The surface our antibody Fv covered on SrrA, a bacterial transcriptional regulator, ran from a helix through a loop into a strand, with exposed aromatic rings at its center and charged side chains around them.

The target sequence was: MAPATERPTILVVDDSEQTRVMLTGYLEAQNFRVLTAVNGREGLELAQQHRPQLIVMDLVMPEKDGHEALDALAASPDTQEIPVIIISGKGSRLDQVLSYDKGAYFYLEKPFDLKLIVQRARELIPTEEV

The starting Fv was: VH: QVQLVQSGAEVKKPGASVKVSCKASGYTFTGYAMHWVRQAPGQGLEWMGYIVPYNGVTKYNEKFKGKATMTSDTSASTAYMELSSLRSDDTAVYYCARIKSPRRKYLAYWGQGTTVTVSS VL: DIVMTQSPSTLSASVGDRVTITCKASQSISNKLAWYQQKPGKAPKLLISDASTLQSGVPSRFSGSGSGTEFTLTISSLQPDDFATYFCQQYLGYPFTFGQGTKLEIK

Modelled complex:
């Protein structure tokens, strides 16, 4: 039985349609499969269902903010190992420290460099199949 | 293989400062916080804080605020800790250490330690 | 701060003995506890994470148990290489804190 080959999956969680569309377009062009969620609750559901290799998540969202989502991801064995990049329009040093304390791999302030997200994804998710 | 290699032992007089280095290899330096831990002679271990090399975010144990300053140089894959206004009770071995991952926060990788001796 | 209290401070034992070291946390830390071994002049070495997960390359005579506030490290049959100081550490919350250490000495 030959091993299955599949593009690594990135889950984008952001309540801004413009951000979701921009990230999806760029990341798909870089050969990632992209799922999107509009809030932290939907993001958690998709993370559990699909076990993505990376989550890119906005800090400020309705229903469950990014810090609440980080806590929830850490509480489940199914999702606790999934790397999370926080993106935010907030610039607060406290928000950055709290994000790292809650297990975020990176914190990027909006506007952010899309090349940097891809660079970090490739460091965190080996893209080559055997 | 993750390796953390620290600078050599230092002997200092009270009131001086010292800067300990920790050169990292075998992983993406900007991807992980670097932690610092101190051990006074014959004593236990004390967590001092961390620095995130990507953007310079730091968190200090309150006990060491004003005493320790953590910085990093991403081009050299090196973290630094500076101790200021040294006193004899700053005599200790200082370790750099890295957590396993942002979600697995136990200290999986350790430098060999740097002995700082403060004497008149 | 979460205070970690180890007992005993010093333990005298012979090769072949079963030994147990206890670590108590001042509040629940779930399973967020690590055990380290330290020999003189050396950095601490991680033995056990998440209270009971044995690290790669650590002999199977080492085991850990507990959750919440009480934890144990057990060495089932003491070997000469095991005479060292042992530390527990909590990593549930900042600041990370360590037990005072248990020095395991040859009897």
């Amino acid at each position: 039985m030959a091993p299955a080959t599949e593009r690594p999956t990135i889950l984008v969680v952001d309540d801004s349609e413009q951000t979701r569309v921009m990230l999806t377009g760029y990341l798909e062009a870089q050969n990632f499969r992209v799922l999107t969620a509009v809030n932290g609750r939907e993001g958690l559901e998709l993370a559990q269902q699909h076990r993505p290799q990376l989550i890119v998540m906005d800090l400020v969202m309705p229903e469950k903010d990014g810090h609440e989502a980080l806590d929830a991801l850490a509480a489940s064995p199914d999702t606790q190992e999934i790397p999370v990049i926080i993106i935010s329009g907030k610039g607060s040093r406290l928000d950055q420290v709290l994000s790292y304390d809650k297990g975020a791999y990176f914190y990027l302030e909006k506007p952010f460099d899309l090349k940097l997200i891809v660079q970090r994804a490739r460091e965190l998710i080996p893209t080559e199949e055997v | 293989q993750v390796q953390l290699v620290q600078s050599g032992a230092e002997v200092k007089k009270p009131g001086a400062s010292v800067k300990v280095s920790c050169k990292a290899s075998g992983y993406t330096f900007t991807g992980y916080a670097m932690h610092w831990v101190r051990q006074a002679p014959g004593q236990g271990l004390e967590w001092m804080g961390y620095i995130v090399p990507y953007n310079g975010v730091t968190k200090y144990n309150e006990k060491f605020k004003g005493k320790a300053t953590m910085t990093s140089d991403t081009s050299a894959s090196t973290a630094y800790m500076e101790l200021s206004s040294l006193r004899s009770d700053d005599t200790a071995v200082y370790y750099c250490a890295r957590i396993k991952s942002p979600r697995r926060k136990y200290l999986a990788y350790w430098g060999q330690g740097t002995t700082v001796t403060v004497s008149s | 701060d979460i205070v970690m209290t180890q007992s005993p401070s010093t333990l005298s034992a012979s090769v072949g003995d079963r030994v147990t070291i206890t670590c108590k946390a001042s509040q629940s830390i779930s399973n967020k506890l690590a055990w380290y071994q330290q020999k003189p002049g050396k950095a601490p070495k991680l033995l056990i994470s998440d209270a009971s997960t044995l690290q790669s390359g650590v002999p199977s005579r080492f085991s850990g148990s507990g959750s919440g506030t009480e934890f144990t490290l057990t060495i089932s049959s003491l070997q000469p290489d095991d005479f060292a100081t042992y530390f527990c550490q909590q990593y549930l919350g900042y600041p990370f804190t360590f037990g005072q250490g248990t020095k395991l000495e040859i009897k």

Every structure and outcome here came from predictions of the interface, with no experiment behind it. I've numbered each chain sequentially rather than by an antibody convention. Each variant was built on, and compared with, the best design so far, the incumbent.

We began with heavy-chain Tyr54Trp and Asn55Met. The tyrosine had rested on target Leu108, Leu116 and Arg120, and the asparagine had hydrogen-bonded to target Gln96 and Tyr100. If you made these mutations, predicted binding went down. The tryptophan shifted to target Phe106, while methionine, lacking an amide, kept neither hydrogen bond. Those losses probably outweighed some added packing elsewhere.

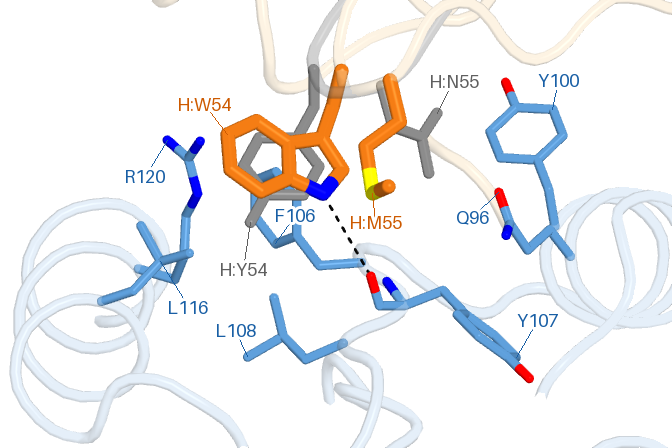
Heavy-chain Tyr54Trp and Asn55Met are shown with old side chains gray, new ones orange, and target residues, including Gln96, Tyr100 and Phe106, blue. Each close-up shows one of several predicted models, with close polar atoms joined by dashes; the text counts only contacts that most of the models share.

Next came heavy-chain Tyr50Gln and Arg104Thr, replacing a hydrogen-bond partner of target Asp101 and a salt-bridge partner of target Glu81. This variant was expected to bind far more weakly than the incumbent. No reliable complex emerged, perhaps because two holds on acidic residues were disturbed at once.

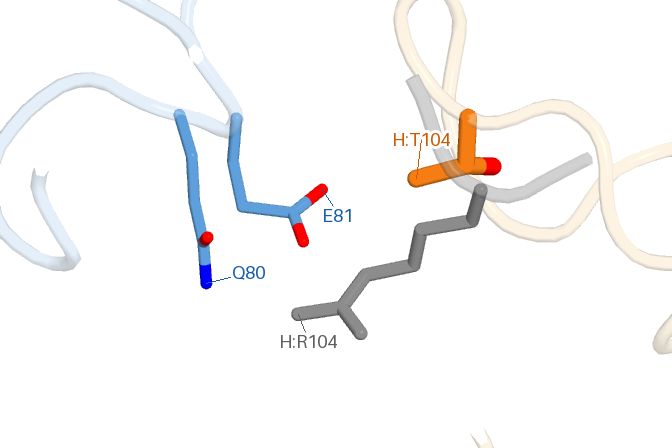
Heavy-chain Arg104Thr is shown with target Gln80 and Glu81.

Heavy-chain Tyr32Leu and Pro102Arg changed a tyrosine without steady target contact and a CDR-H3 proline lying against target Gly103 and Tyr105. My read of the prediction: probably a large loss in affinity. The binder could not be placed with confidence. A long, charged arginine may have fitted poorly where a compact ring had been.

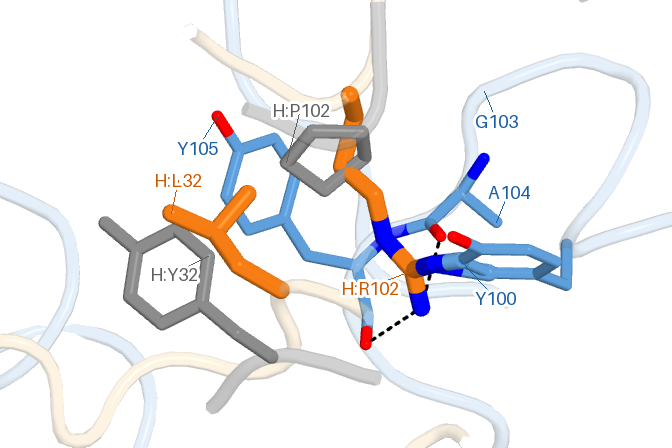
Heavy-chain Pro102Arg and Tyr32Leu appear with target Gly103 and Tyr105.

Still on the starting design, we had heavy-chain Gly31Val and Ile99Leu. The CDR-H1 glycine had grazed target Tyr105 and Phe106; the isoleucine had made no steady contact. Taken on its own, this pair appeared to favor modelled binding, and it became the incumbent. Valine nestled against target Tyr105, Phe106 and Leu124, while leucine stayed off the interface. Covering that hydrophobic patch plausibly outweighed a lost hydrogen bond to target Arg120, though either mutation could have contributed.

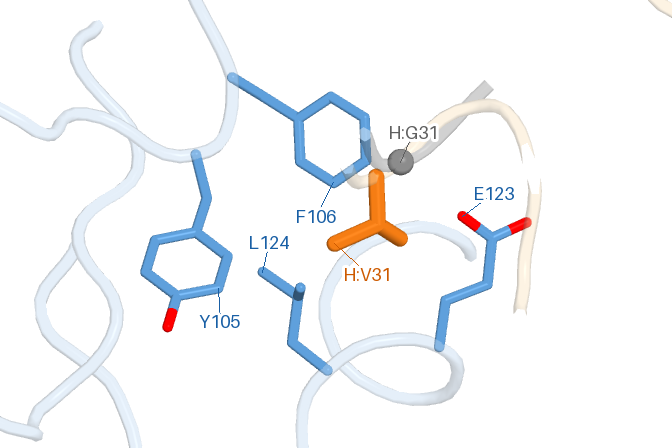
Heavy-chain Gly31Val appears beside target Tyr105, Phe106 and Leu124.

Then came heavy-chain Val52Leu and Arg103Ala. The valine had touched target Tyr100; the arginine had met target Gly103 and Tyr105 and hydrogen-bonded to the Ile82 backbone. Put simply, the pair was predicted to make the binder stick more tightly, and both were kept. Leucine stayed on target Tyr100, now joined by heavy-chain Ala33, and heavy-chain Tyr54 bonded to the target's Tyr107 backbone. The new alanine touched little, so shedding a long cation may have let the loops settle better.

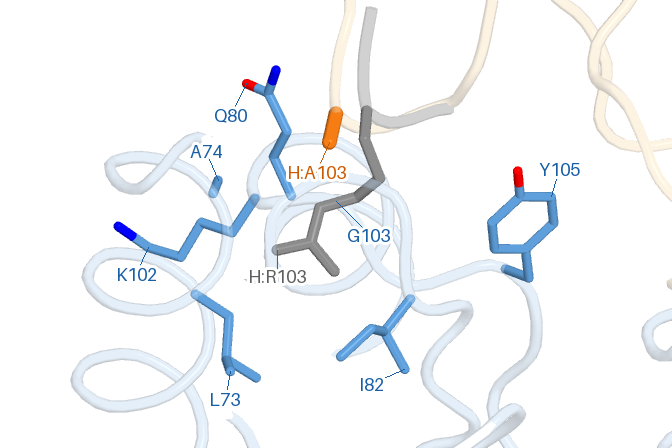
Heavy-chain Arg103Ala is drawn with target Gln80, Ile82 and Gly103.

Heavy-chain Tyr32His and Pro53Thr altered a ring that by now leaned on target Tyr105 and a proline with no steady contact. If you made these changes, computed binding went up, giving a new incumbent. Histidine only brushed Tyr105 and threonine found no partner, but heavy-chain His35 gained a hydrogen bond to target Tyr100. The benefit may have been indirect, through loop adjustment.

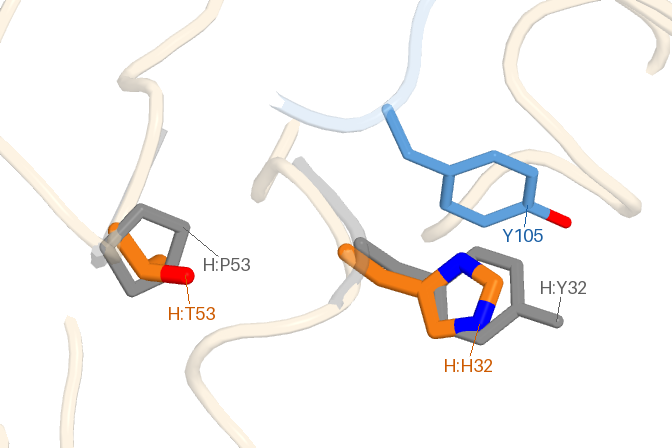
Heavy-chain Tyr32His and Pro53Thr are shown with target Tyr105.

With heavy-chain Val31Ala and Ser101Thr, we changed a valine contacting target Tyr105, Phe106 and Glu123, and a serine skimming Tyr105. This variant was expected to bind on par with the incumbent, which stayed. Alanine loosened its contacts while threonine pressed onto Tyr105, so the two may have offset each other.

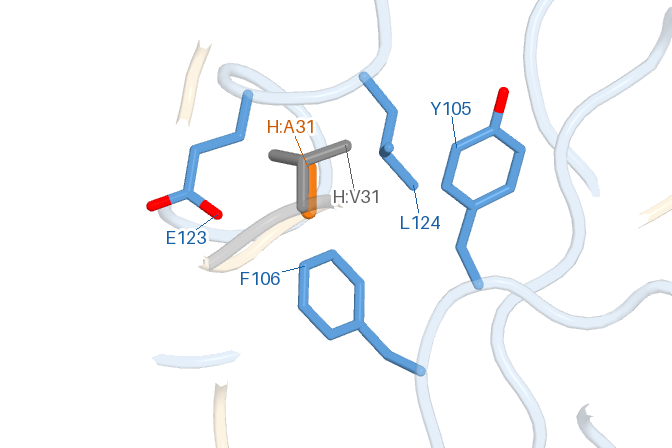
Heavy-chain Val31Ala appears with target Tyr105, Phe106 and Glu123.

Light-chain Leu92Ser and Phe96Leu changed two CDR-L3 residues, neither in steady contact with SrrA. My read: probably no real difference in predicted affinity, and neither was retained. The replacements also stayed off the target, which likely explained the indifference.

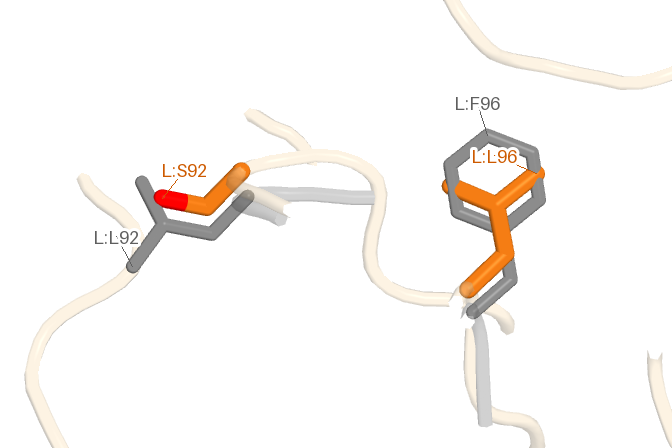
Light-chain Leu92Ser and Phe96Leu are shown, with no target residue near enough to draw.

In CDR-H2 came heavy-chain Tyr50Val and Val57Trp. The tyrosine had lain against target Tyr100 and hydrogen-bonded to Asp101; the valine had grazed target Arg93, Gln96 and Val97. Taken together, these appeared to disfavor modelled binding strongly. The new valine still reached Tyr100 and tryptophan covered Arg93 and Val97, but target Asp101 lost both that hydrogen bond and its salt bridge to heavy-chain Lys59. Extra bulk apparently could not replace those polar partners.

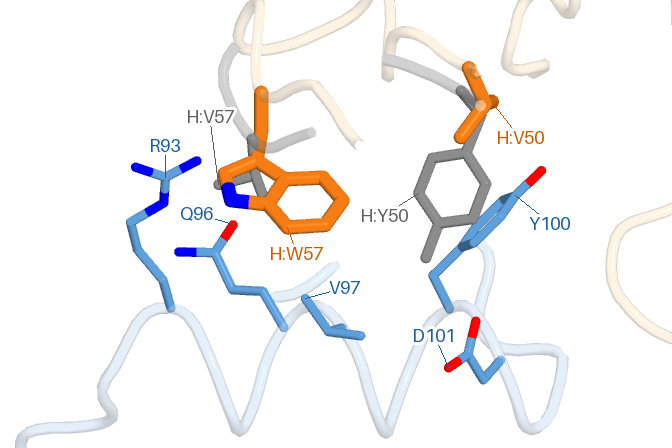
Heavy-chain Tyr50Val and Val57Trp appear with target Arg93, Val97, Tyr100 and Asp101.

Consider heavy-chain Pro102Glu and Lys105His. The proline had fitted against target Tyr100, Gly103, Ala104 and Tyr105, and the lysine had bonded to the target's Asp101 backbone. Put simply, the binder was predicted to stick less tightly. Glutamate made hydrogen bonds with both tyrosine residues but left Gly103 and Ala104, and histidine lost the backbone bond. Burying a carboxylate may have cost more than the new bonds repaid.

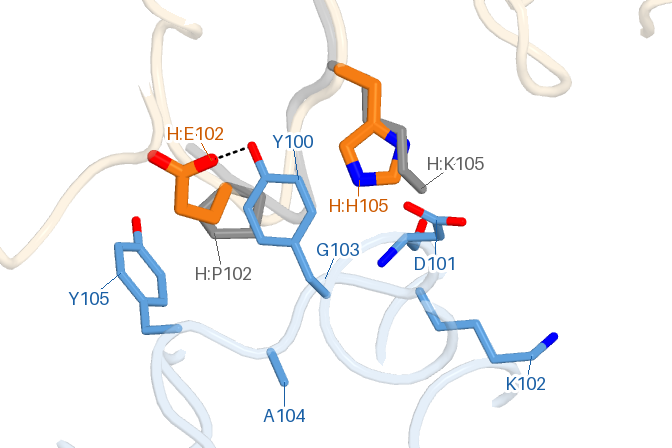
Heavy-chain Pro102Glu and Lys105His are drawn with target Tyr100, Asp101 and Tyr105.

Heavy-chain Leu52Lys and Lys59Gly replaced the leucine on target Tyr100 and a lysine that touched target Val97 and salt-bridged Asp101. If you made these mutations, predicted binding fell sharply. With no trustworthy arrangement to inspect, I can only suspect the charge at a hydrophobic contact, the missing salt bridge, or both.

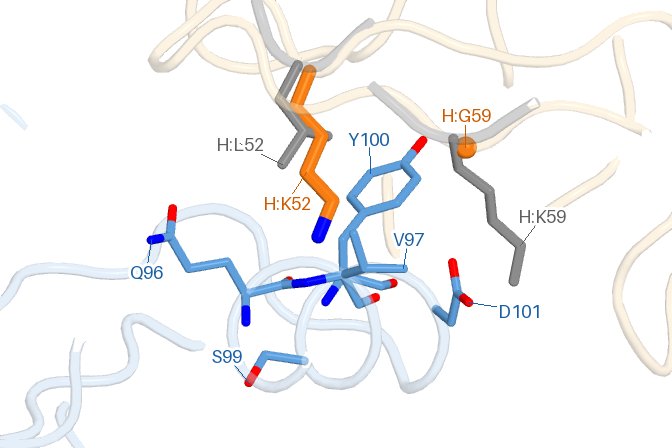
Heavy-chain Leu52Lys and Lys59Gly are laid onto the incumbent's pose near target Val97, Tyr100 and Asp101.

Heavy-chain Val31Gly and Ala103Lys changed the valine on target Tyr105, Phe106 and Glu123, and an alanine lightly touching target Ala74, Gln80 and Gly103. This variant was expected to bind more weakly than the incumbent. Glycine gave up the packing, while lysine reached the target's Ile82 backbone much as arginine had. Both echoed the starting chemistry, and either could have been responsible.

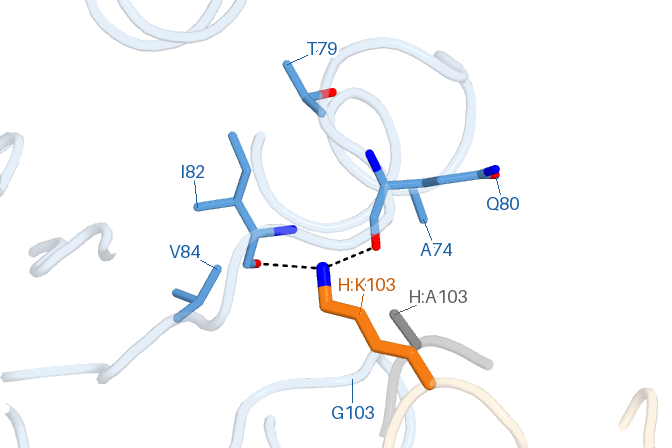
Heavy-chain Ala103Lys appears near target Gln80, Ile82 and Gly103.

Then we had heavy-chain Thr58Ile and Lys59His. The threonine had skimmed target Arg93 and Val97; the lysine had held target Val97 and Asp101. My read of the computed affinity: probably no real change, so the incumbent stood. Isoleucine remained peripheral, and histidine kept Val97 while hydrogen-bonding to Asp101, suggesting that a hydrogen bond could stand in for the salt bridge.

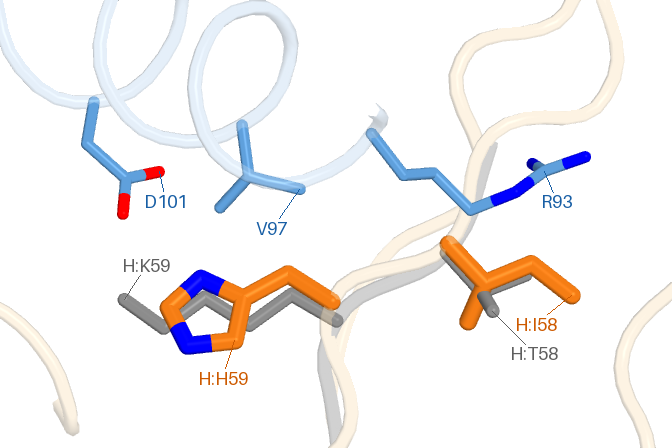
Heavy-chain Thr58Ile and Lys59His are shown with target Arg93, Val97 and Asp101.

Heavy-chain Lys100Leu and Ser101Thr involved a CDR-H3 lysine without steady contact and the serine at the edge of target Tyr105. On its own, this pair appeared neutral for predicted binding and was not carried forward. Leucine found no partner, and threonine again met Tyr105, a contact that seemed to add little.

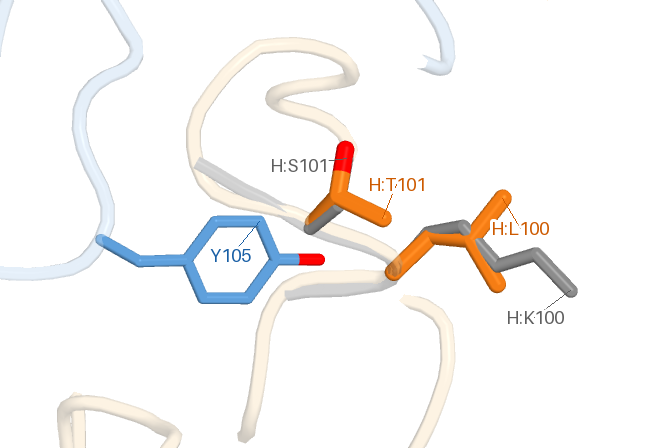
Heavy-chain Lys100Leu and Ser101Thr appear with target Tyr105.

Heavy-chain Val57Leu and Ala103Asn enlarged two residues with glancing contacts, the valine to target Arg93, Gln96 and Val97, the alanine to target Ala74, Gln80 and Gly103. Put simply, the binder was predicted to stick about as before, and the incumbent remained. Leucine settled on Arg93 and Gln96, and asparagine bonded to the Gln80 backbone. Heavy-chain Arg104, however, lost its contact with target Gln80, possibly cancelling the gains.

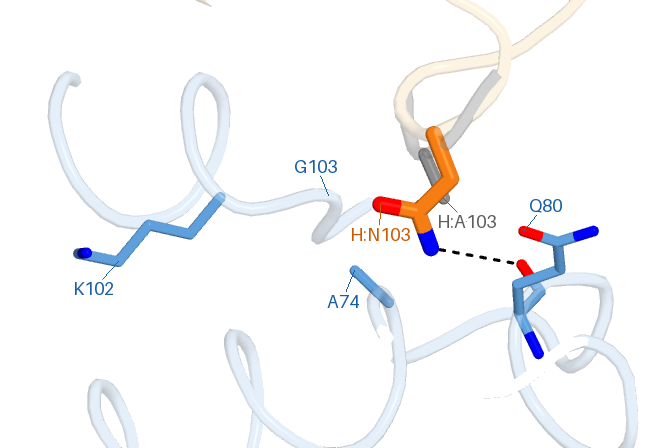
Heavy-chain Ala103Asn is drawn beside target Ala74 and Gln80.

Heavy-chain Val31His and Pro102Ile replaced the valine on target Tyr105, Phe106 and Glu123, and the proline against target Tyr100 and the adjoining loop. If you made this pair, modelled binding dropped steeply. Histidine left Tyr105 and hydrogen-bonded to Glu123, isoleucine kept the proline's partners, and heavy-chain His35 lost its bond to target Tyr100. These contacts hardly explained so large a drop; proline's rigidity may have mattered.

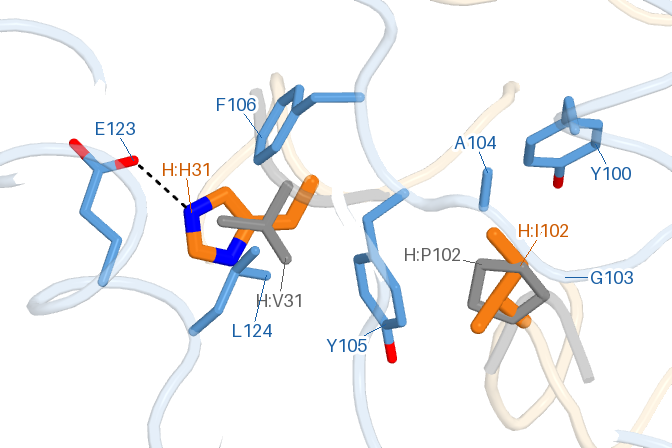
Heavy-chain Val31His and Pro102Ile appear with target Tyr100, Tyr105, Phe106 and Glu123.

The best design overall therefore carried heavy-chain Gly31Val, Tyr32His, Val52Leu, Pro53Thr, Ile99Leu and Arg103Ala. It was predicted to bind far better than the start, with a confidently modelled interface.

Its sequence was: VH: QVQLVQSGAEVKKPGASVKVSCKASGYTFTVHAMHWVRQAPGQGLEWMGYILTYNGVTKYNEKFKGKATMTSDTSASTAYMELSSLRSDDTAVYYCARLKSPARKYLAYWGQGTTVTVSS VL: DIVMTQSPSTLSASVGDRVTITCKASQSISNKLAWYQQKPGKAPKLLISDASTLQSGVPSRFSGSGSGTEFTLTISSLQPDDFATYFCQQYLGYPFTFGQGTKLEIK

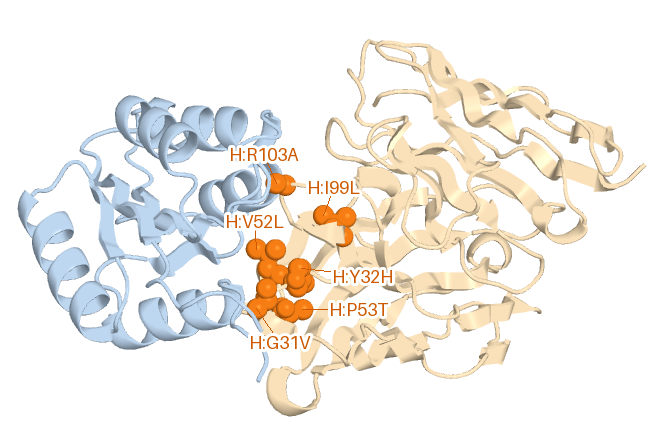
The final complex has the target pale blue, the binder pale orange, and side chains differing from the start as orange spheres.

So what did SrrA want? The predictions favored a largely heavy-chain interface. Target Tyr100 was surrounded by heavy-chain Ala33, Tyr50, Leu52 and Pro102, with a hydrogen bond from His35. Target Asp101 lay against light-chain Tyr94 and was best served by heavy-chain donors: Tyr50, lysine or histidine at 59, and Lys105 to its backbone. The predictions also favored a small hydrophobic residue at heavy-chain 31 against target Tyr105 and Phe106, and a short, uncharged one at heavy-chain 103. At the edges, they favored keeping heavy-chain Tyr54, Asn55 and Arg104 as polar partners for target Tyr107, Gln96 and Glu81, respectively.

They disfavored variants that replaced heavy-chain Pro102 or Tyr50, put a charge at heavy-chain 52, or stripped target Asp101 of its partners. Because mutations came in pairs, each of these assignments remained an inference, and extra contacts alone were no guarantee of better predicted binding.